Client: One arginine on the bacterial cell division protein ZapA touches both chains of my antibody Fv in the modelled complex.

The target sequence is: MEKKSIKVQIFGNEYSLKSDASEDHVYRVAQYVDDKFRRLSEKTHVNSEIKIAVLAALNIADELFRLKAKYDELKQQIEEESRQLNAKIDALTGQALN

The starting Fv is: VH: QVQLQQSDAELVKPGASVKISCKASGYTFTMYSMHWVKQKPEQGLEWIGYIHPDDGETKYNEKFKGKATLTADKSSSTAYMQLNSLTSEDSAVYFCKMYYFAYWGQGTTLTVSS VL: DIVMTQSQKFMSTSLGNRVSVTCKASQNVKKALAWFQQKPGQSPKTLIYSASSRYSGVPDRFTGSGSGTDFTLTINNVQSEDLAEYFCQQLLGYPFTFGGGTKLEIK

Computed backbone of the complex, before any changes:
């Protein structure tokens, strides 16, 4: 995939990003990050841009870990339900005779 | 493709309330703030505020506190703006938009007539 | 509030000419400035963000420049479809204020 240089603005600062993702995707990610910075700045009353960036990174990392945990939990649930369904089908059809 | 579809034009009497809707499609509604903008004929644009649909957090331009109430419905991917105690000064076209990039609704014309 | 001023309310030009629309902020907004085009009866359309970056699909005859308090939208080789009103908006601090607009007429 060819990487393109895309300019975005996050919390008053301009960045040039190289990405093989679509421009729309890159703009959406930048908007999400910018929104995080602004909301954290308002909630915490912290004035340091570096501290706000660390808080935003921690917040995003926490969201990622929670999503991963929910994904793993859902995956395990689907696998368990599949095993239980297969066992019921086997019992009803006598698949052990095949 | 992102689309913001707003409700139809409204003709209302002074003192009434109105609720303008903005239905979003083509993106994850809960990931981004939804902003509202007022445009009076032959005048500039005014930023009203935003709502973040994930938790309902709002921020208002001080000028519109008490006038506008922003809400969102995650299940229908629809943002709402209620305008209360309408006067002729509230007659305008109202837009919803995504903050950062130029996805604007088509606008909703509100006419408050005595 | 950060006041955005577009000193020219109306501008008139001929096809093919170059026109410059100016926008001044009452305080430093860095490069957090967008330019919008609004044709009669339509929603605004983003032309420029971050003061100088063209939004996807915008012709390269539109250029933005400036930082801090003084910003310019330049339209080179003006076309008939450029008949519109042009607004600036600062995106640094709440409330996100707009300039008063500049109406471009084409002879």

Consultant: That is R38, on a helical face running from D24 to K43, beside a strand-and-loop patch spanning K7 to E14. Target residues have no prefix, H: and L: mark the heavy and light chains, and numbering is sequential along each. Every structure and binding effect here comes from prediction, with no laboratory measurement behind it.

Client: Where does L:A32N with L:Y55W land relative to the start?

Consultant: Above it in predicted binding, so the pair becomes the baseline. L:A32 only grazes Q9, whereas asparagine hydrogen-bonds to Q9 and the G12 backbone, and rests against G12. The broader ring of L:W55 lies against Y27, which the tyrosine scarcely reaches. The L:K31 salt bridge to E14 is lost. Either edit could account for the gain.

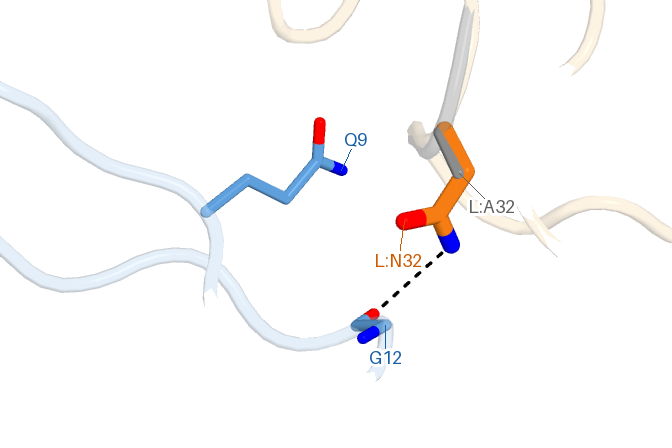
L:A32N beside Q9 and G12, with the old side chain gray, the new one orange and target residues blue. These views use one predicted model apiece and draw its polar contacts as dashes; the text counts only contacts that most of the models share.

Client: Any binding benefit from H:Y100K?

Consultant: Yes, a predicted benefit, and it carries forward. This CDR-H3 tyrosine contacts Q9 and Q31. Lysine instead forms a salt bridge with D34, and its backbone hydrogen-bonds to Y27. L:K31 also regains E14. The charge pairing plausibly outweighs the nearby positive R38 and the loss of some contacts with R28 and R39.

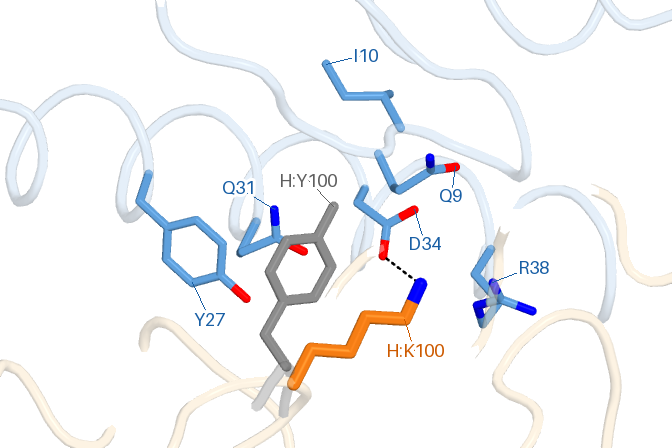
H:Y100K among Q9, Y27, Q31, D34 and R38.

Client: Tell me whether L:N32T affects binding.

Consultant: It seems to: predicted binding weakens, so asparagine stays. Threonine picks up Q9, which the baseline asparagine no longer bonds to, but gives up G12. Glycine offers only backbone, and the longer amide probably reaches it better.

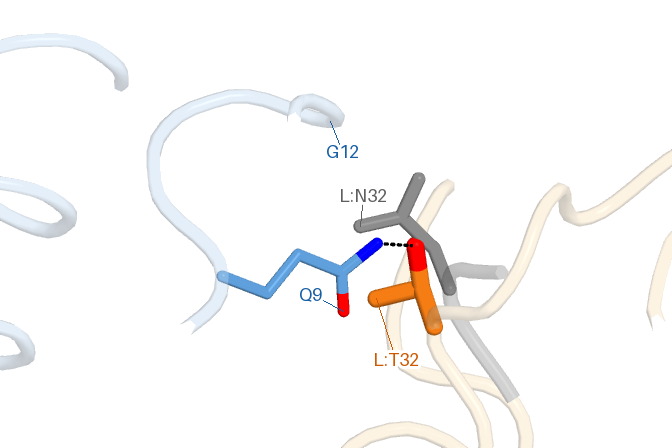
L:N32T next to Q9 and G12.

Client: What's H:Y32P likely to do to binding?

Consultant: Diminish it, by prediction. This CDR-H1 tyrosine hydrogen-bonds to the R28 backbone and lies against Q31 and the target's Y32. Proline, lacking both reach and a hydroxyl, merely brushes R28, and neighbouring H:M31 loses its contact too.

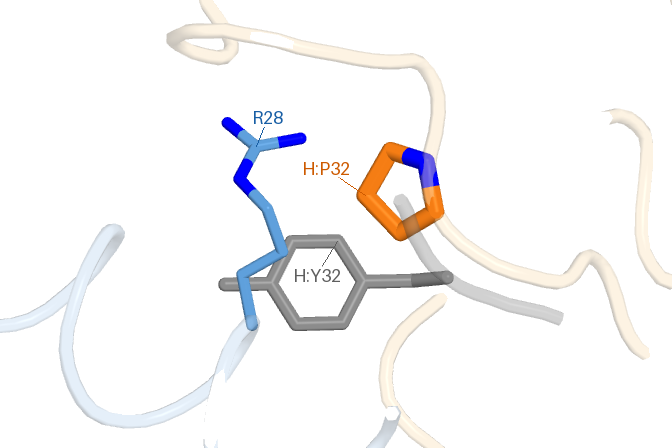
H:Y32P near R28, with the old binder laid onto the new pose.

Client: Could L:F96M cost the binder some grip?

Consultant: No, the modelled grip stays about as before, and the baseline is unchanged. The CDR-L3 phenylalanine sits against R38, while methionine hardly meets it. H:Y32 gains contact with R28, which may compensate, or the ring may simply contribute little.

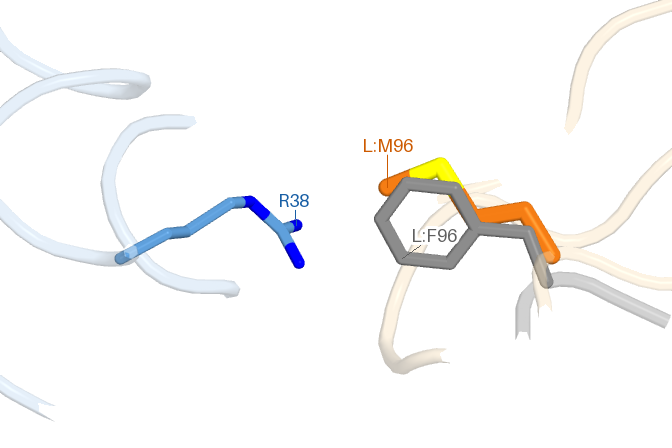
L:F96M beside R38.

Client: With L:Y94M, would the binder hold on more firmly?

Consultant: No, far less firmly in the prediction. This CDR-L3 tyrosine lies against R38 and E42, and a flexible methionine may be a poor substitute for its flat ring. The variant has no reliable placement, so that inference rests on the old contacts.

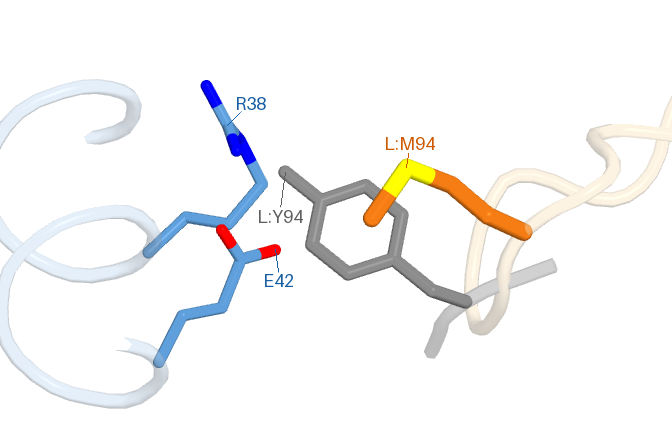
L:Y94M with R38 and E42.

Client: Where does H:Y103W land relative to the baseline?

Consultant: On par, as computed, and it isn't kept. Tyrosine only skims D24 and R28, and tryptophan only skims R28. A bigger ring seems to find little to hold at this edge of the interface.

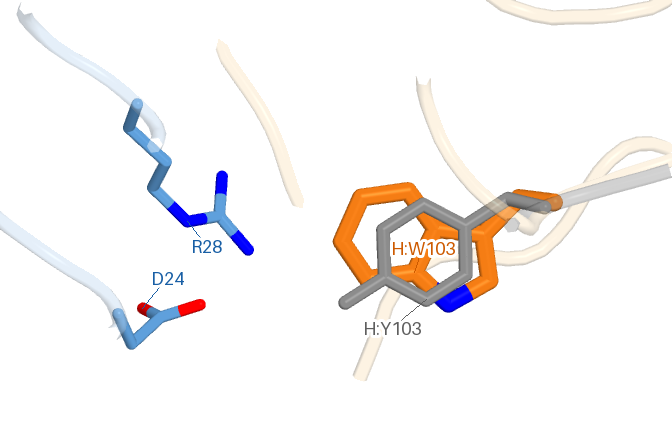
H:Y103W near D24 and R28.

Client: Any binding benefit from H:M31I?

Consultant: None. It's a large predicted liability. Methionine in CDR-H1 rests on the target's Y32. Isoleucine is also hydrophobic, but it is shorter and branches near the backbone, so it may fit that ring badly. The variant's pose is too uncertain to confirm this.

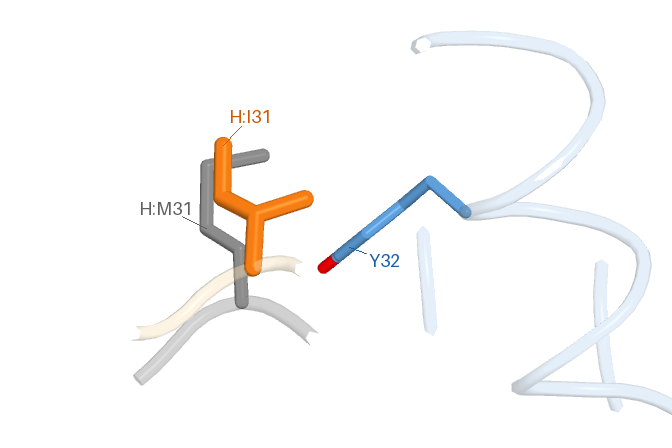
H:M31I beside the target's Y32.

Client: Tell me whether H:S33R with L:Y94F affects binding.

Consultant: It seems to: modelled binding weakens sharply, leaving no trustworthy pose. H:S33 hydrogen-bonds to D35 through both backbone and side chain, and arginine would bring bulk and positive charge near R38 and R39. Phenylalanine removes the hydroxyl from the ring touching R38 and E42. This step can't separate the two effects.

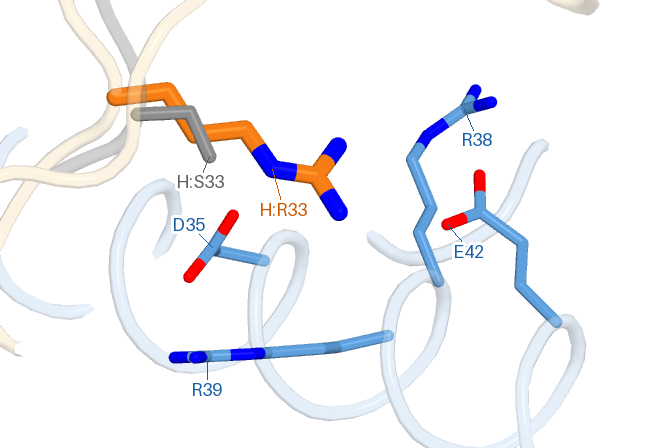
H:S33R among D35, R38, R39 and E42.

Client: What are H:Y32H and L:F96L together likely to do?

Consultant: Diminish binding, the prediction says. Histidine touches R28 and the target's Y32 but lacks tyrosine's bond to the R28 backbone. Leucine keeps little of the R38 contact, and CDR-H3 loses contacts with Y27, R28 and Q31. Since L:F96M is tolerated, I suspect the histidine, though neither edit is isolated.

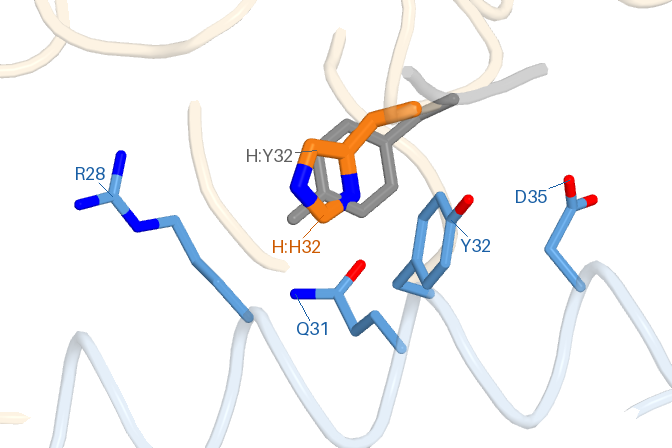
H:Y32H with the target's R28, Q31, Y32 and D35.

Client: Could H:Y32L with H:Y103Q cost some grip?

Consultant: Yes, the predicted grip loosens. Leucine nestles against R28, Q31 and the target's Y32, again without the backbone bond, while glutamine loses an already faint contact. Every H:Y32 replacement so far lacks that bond and fares worse, suggesting packing alone is insufficient, though the second edit clouds this step.

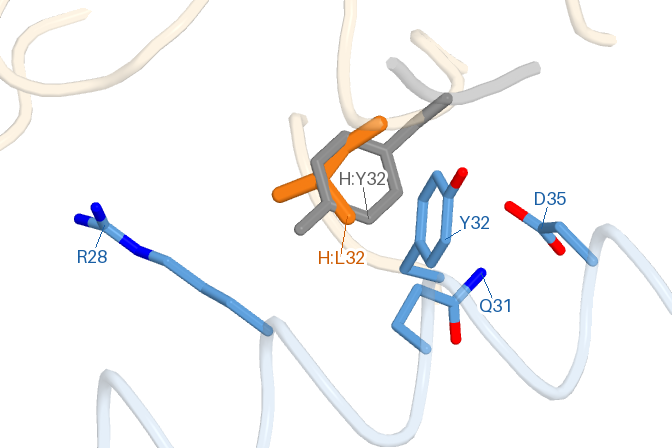
H:Y32L with the target's R28, Q31, Y32 and D35.

Client: Would L:K31Y make the binder hold on more firmly?

Consultant: No, less firmly, as modelled. The CDR-L1 lysine pairs with E14, while tyrosine only brushes Q9 and G12. An H:S33 bond to D35 and the H:K59 bridge to E42 also disappear, so the cost may extend beyond the lost charge.

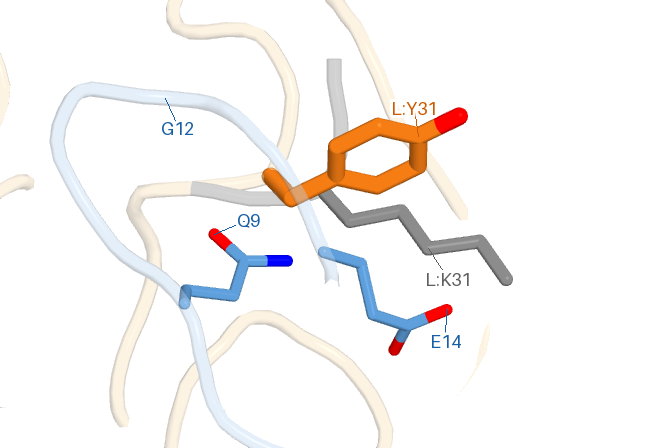
L:K31Y near Q9, G12 and E14.

Client: Where does L:K30F with L:K31R land?

Consultant: Far below the baseline in predicted binding, with no dependable pose. Phenylalanine's side chain can't replace the L:K30 hydrogen bond to N13. Arginine keeps the charge that pairs with E14 but changes its shape and reach. Either or both could be responsible.

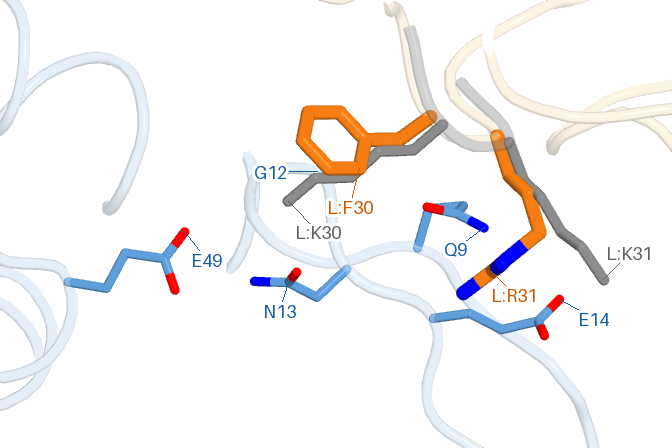
L:K30F and L:K31R near G12, N13, E14 and E49, with the variant laid onto the earlier design's pose.

Client: Any binding benefit from L:L91N?

Consultant: Yes, a predicted benefit, and it joins the baseline. Leucine and asparagine at this CDR-L3 position both hydrogen-bond to R38 through their backbone, so the contacts don't explain the gain.

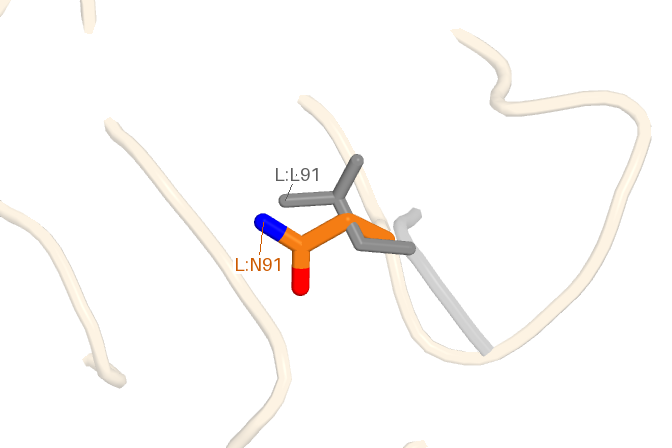
L:L91N, with no target residue close enough to be drawn.

Client: Tell me whether H:H52R affects binding.

Consultant: It seems to: computed binding weakens greatly. This CDR-H2 histidine hydrogen-bonds to both D35 and R39. A long, positive arginine could crowd that spot and repel R39, although the variant can't be placed with confidence.

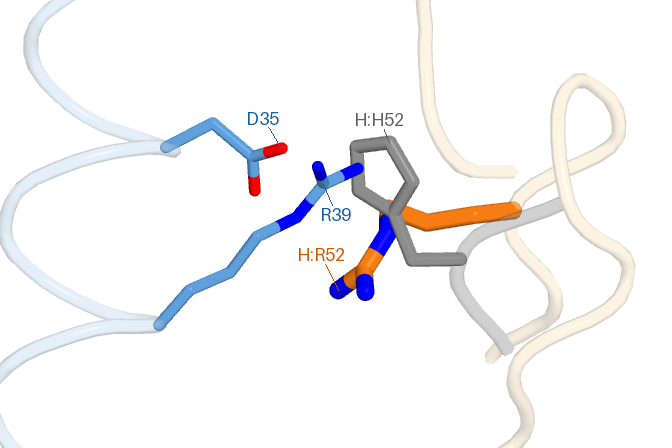
H:H52R beside D35 and R39.

Client: What's H:Y99F with L:A51R likely to do to binding?

Consultant: Enhance it, by prediction, so both are kept. In CDR-H3, phenylalanine gives up tyrosine's hydrogen bonds to D34 and R38 but lies against Q31, D34, D35 and R38. H:K100 gains bonds to Q31 and the Q9 backbone, and H:D54 regains its bridge to R39. Neither L:A51 nor L:R51 makes a lasting target contact. Losing the hydroxyl may let the loop settle, but the credit belongs to the pair.

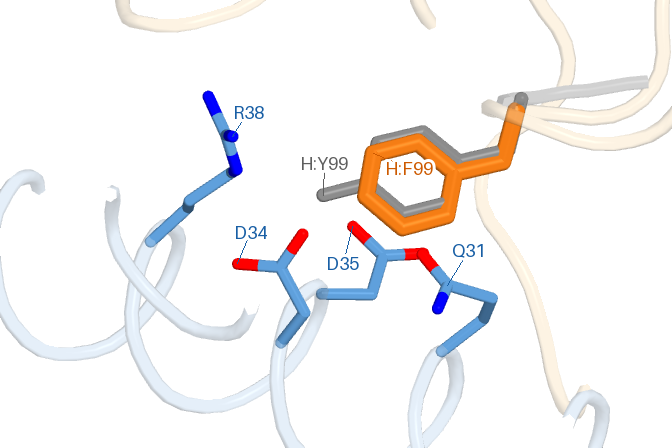
H:Y99F among Q31, D34, D35 and R38.

Client: Which design is best overall?

Consultant: The one carrying H:Y99F, H:Y100K, L:A32N, L:A51R, L:Y55W and L:L91N. Its predicted binding is far better than the start's, with moderate confidence in the interface.

Its sequence is: VH: QVQLQQSDAELVKPGASVKISCKASGYTFTMYSMHWVKQKPEQGLEWIGYIHPDDGETKYNEKFKGKATLTADKSSSTAYMQLNSLTSEDSAVYFCKMFKFAYWGQGTTLTVSS VL: DIVMTQSQKFMSTSLGNRVSVTCKASQNVKKNLAWFQQKPGQSPKTLIYSRSSRWSGVPDRFTGSGSGTDFTLTINNVQSEDLAEYFCQQNLGYPFTFGGGTKLEIK

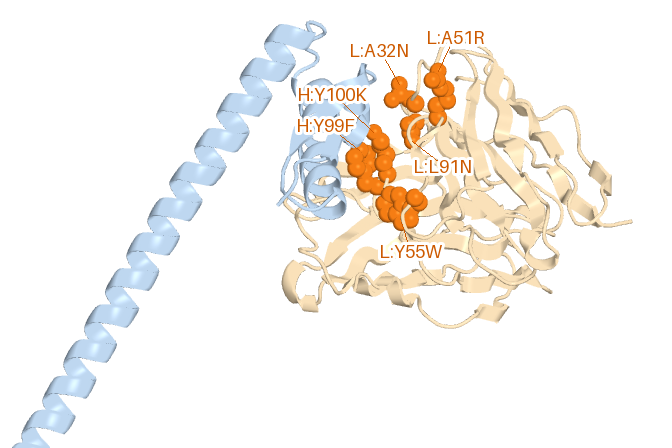
The whole final complex, with the target pale blue, the binder pale orange and side chains that differ from the start as orange spheres.

Client: So what does this target want from a binder?

Consultant: Along the helix, the predictions favor aromatic rings backed by well-placed polar groups. Keep H:Y32 reaching the R28 backbone, H:M31 on the target's Y32, and L:Y94 against R38, which the backbones of L:N91 and L:L92 also hold. H:F99 near R38 and L:W55 on Y27 fit that picture, though each arrives with a partner edit. D34 suits the positive H:K100, D35 suits compact hydrogen-bonding residues at H:S33 and H:H52, and acidic CDR-H2 residues meet R39 and K43.

On the strand-and-loop patch, they favor L:N32 for the G12 backbone and lysines at L:K30 and L:K31 for N13 and E14. They disfavor arginine in place of H:H52, and possibly of H:S33, as well as aromatics in place of those lysines. They also caution against treating hydrophobic residues as interchangeable: L:F96 and H:Y103 allow some latitude, but the swaps tried at H:M31 and L:Y94 carry large predicted costs.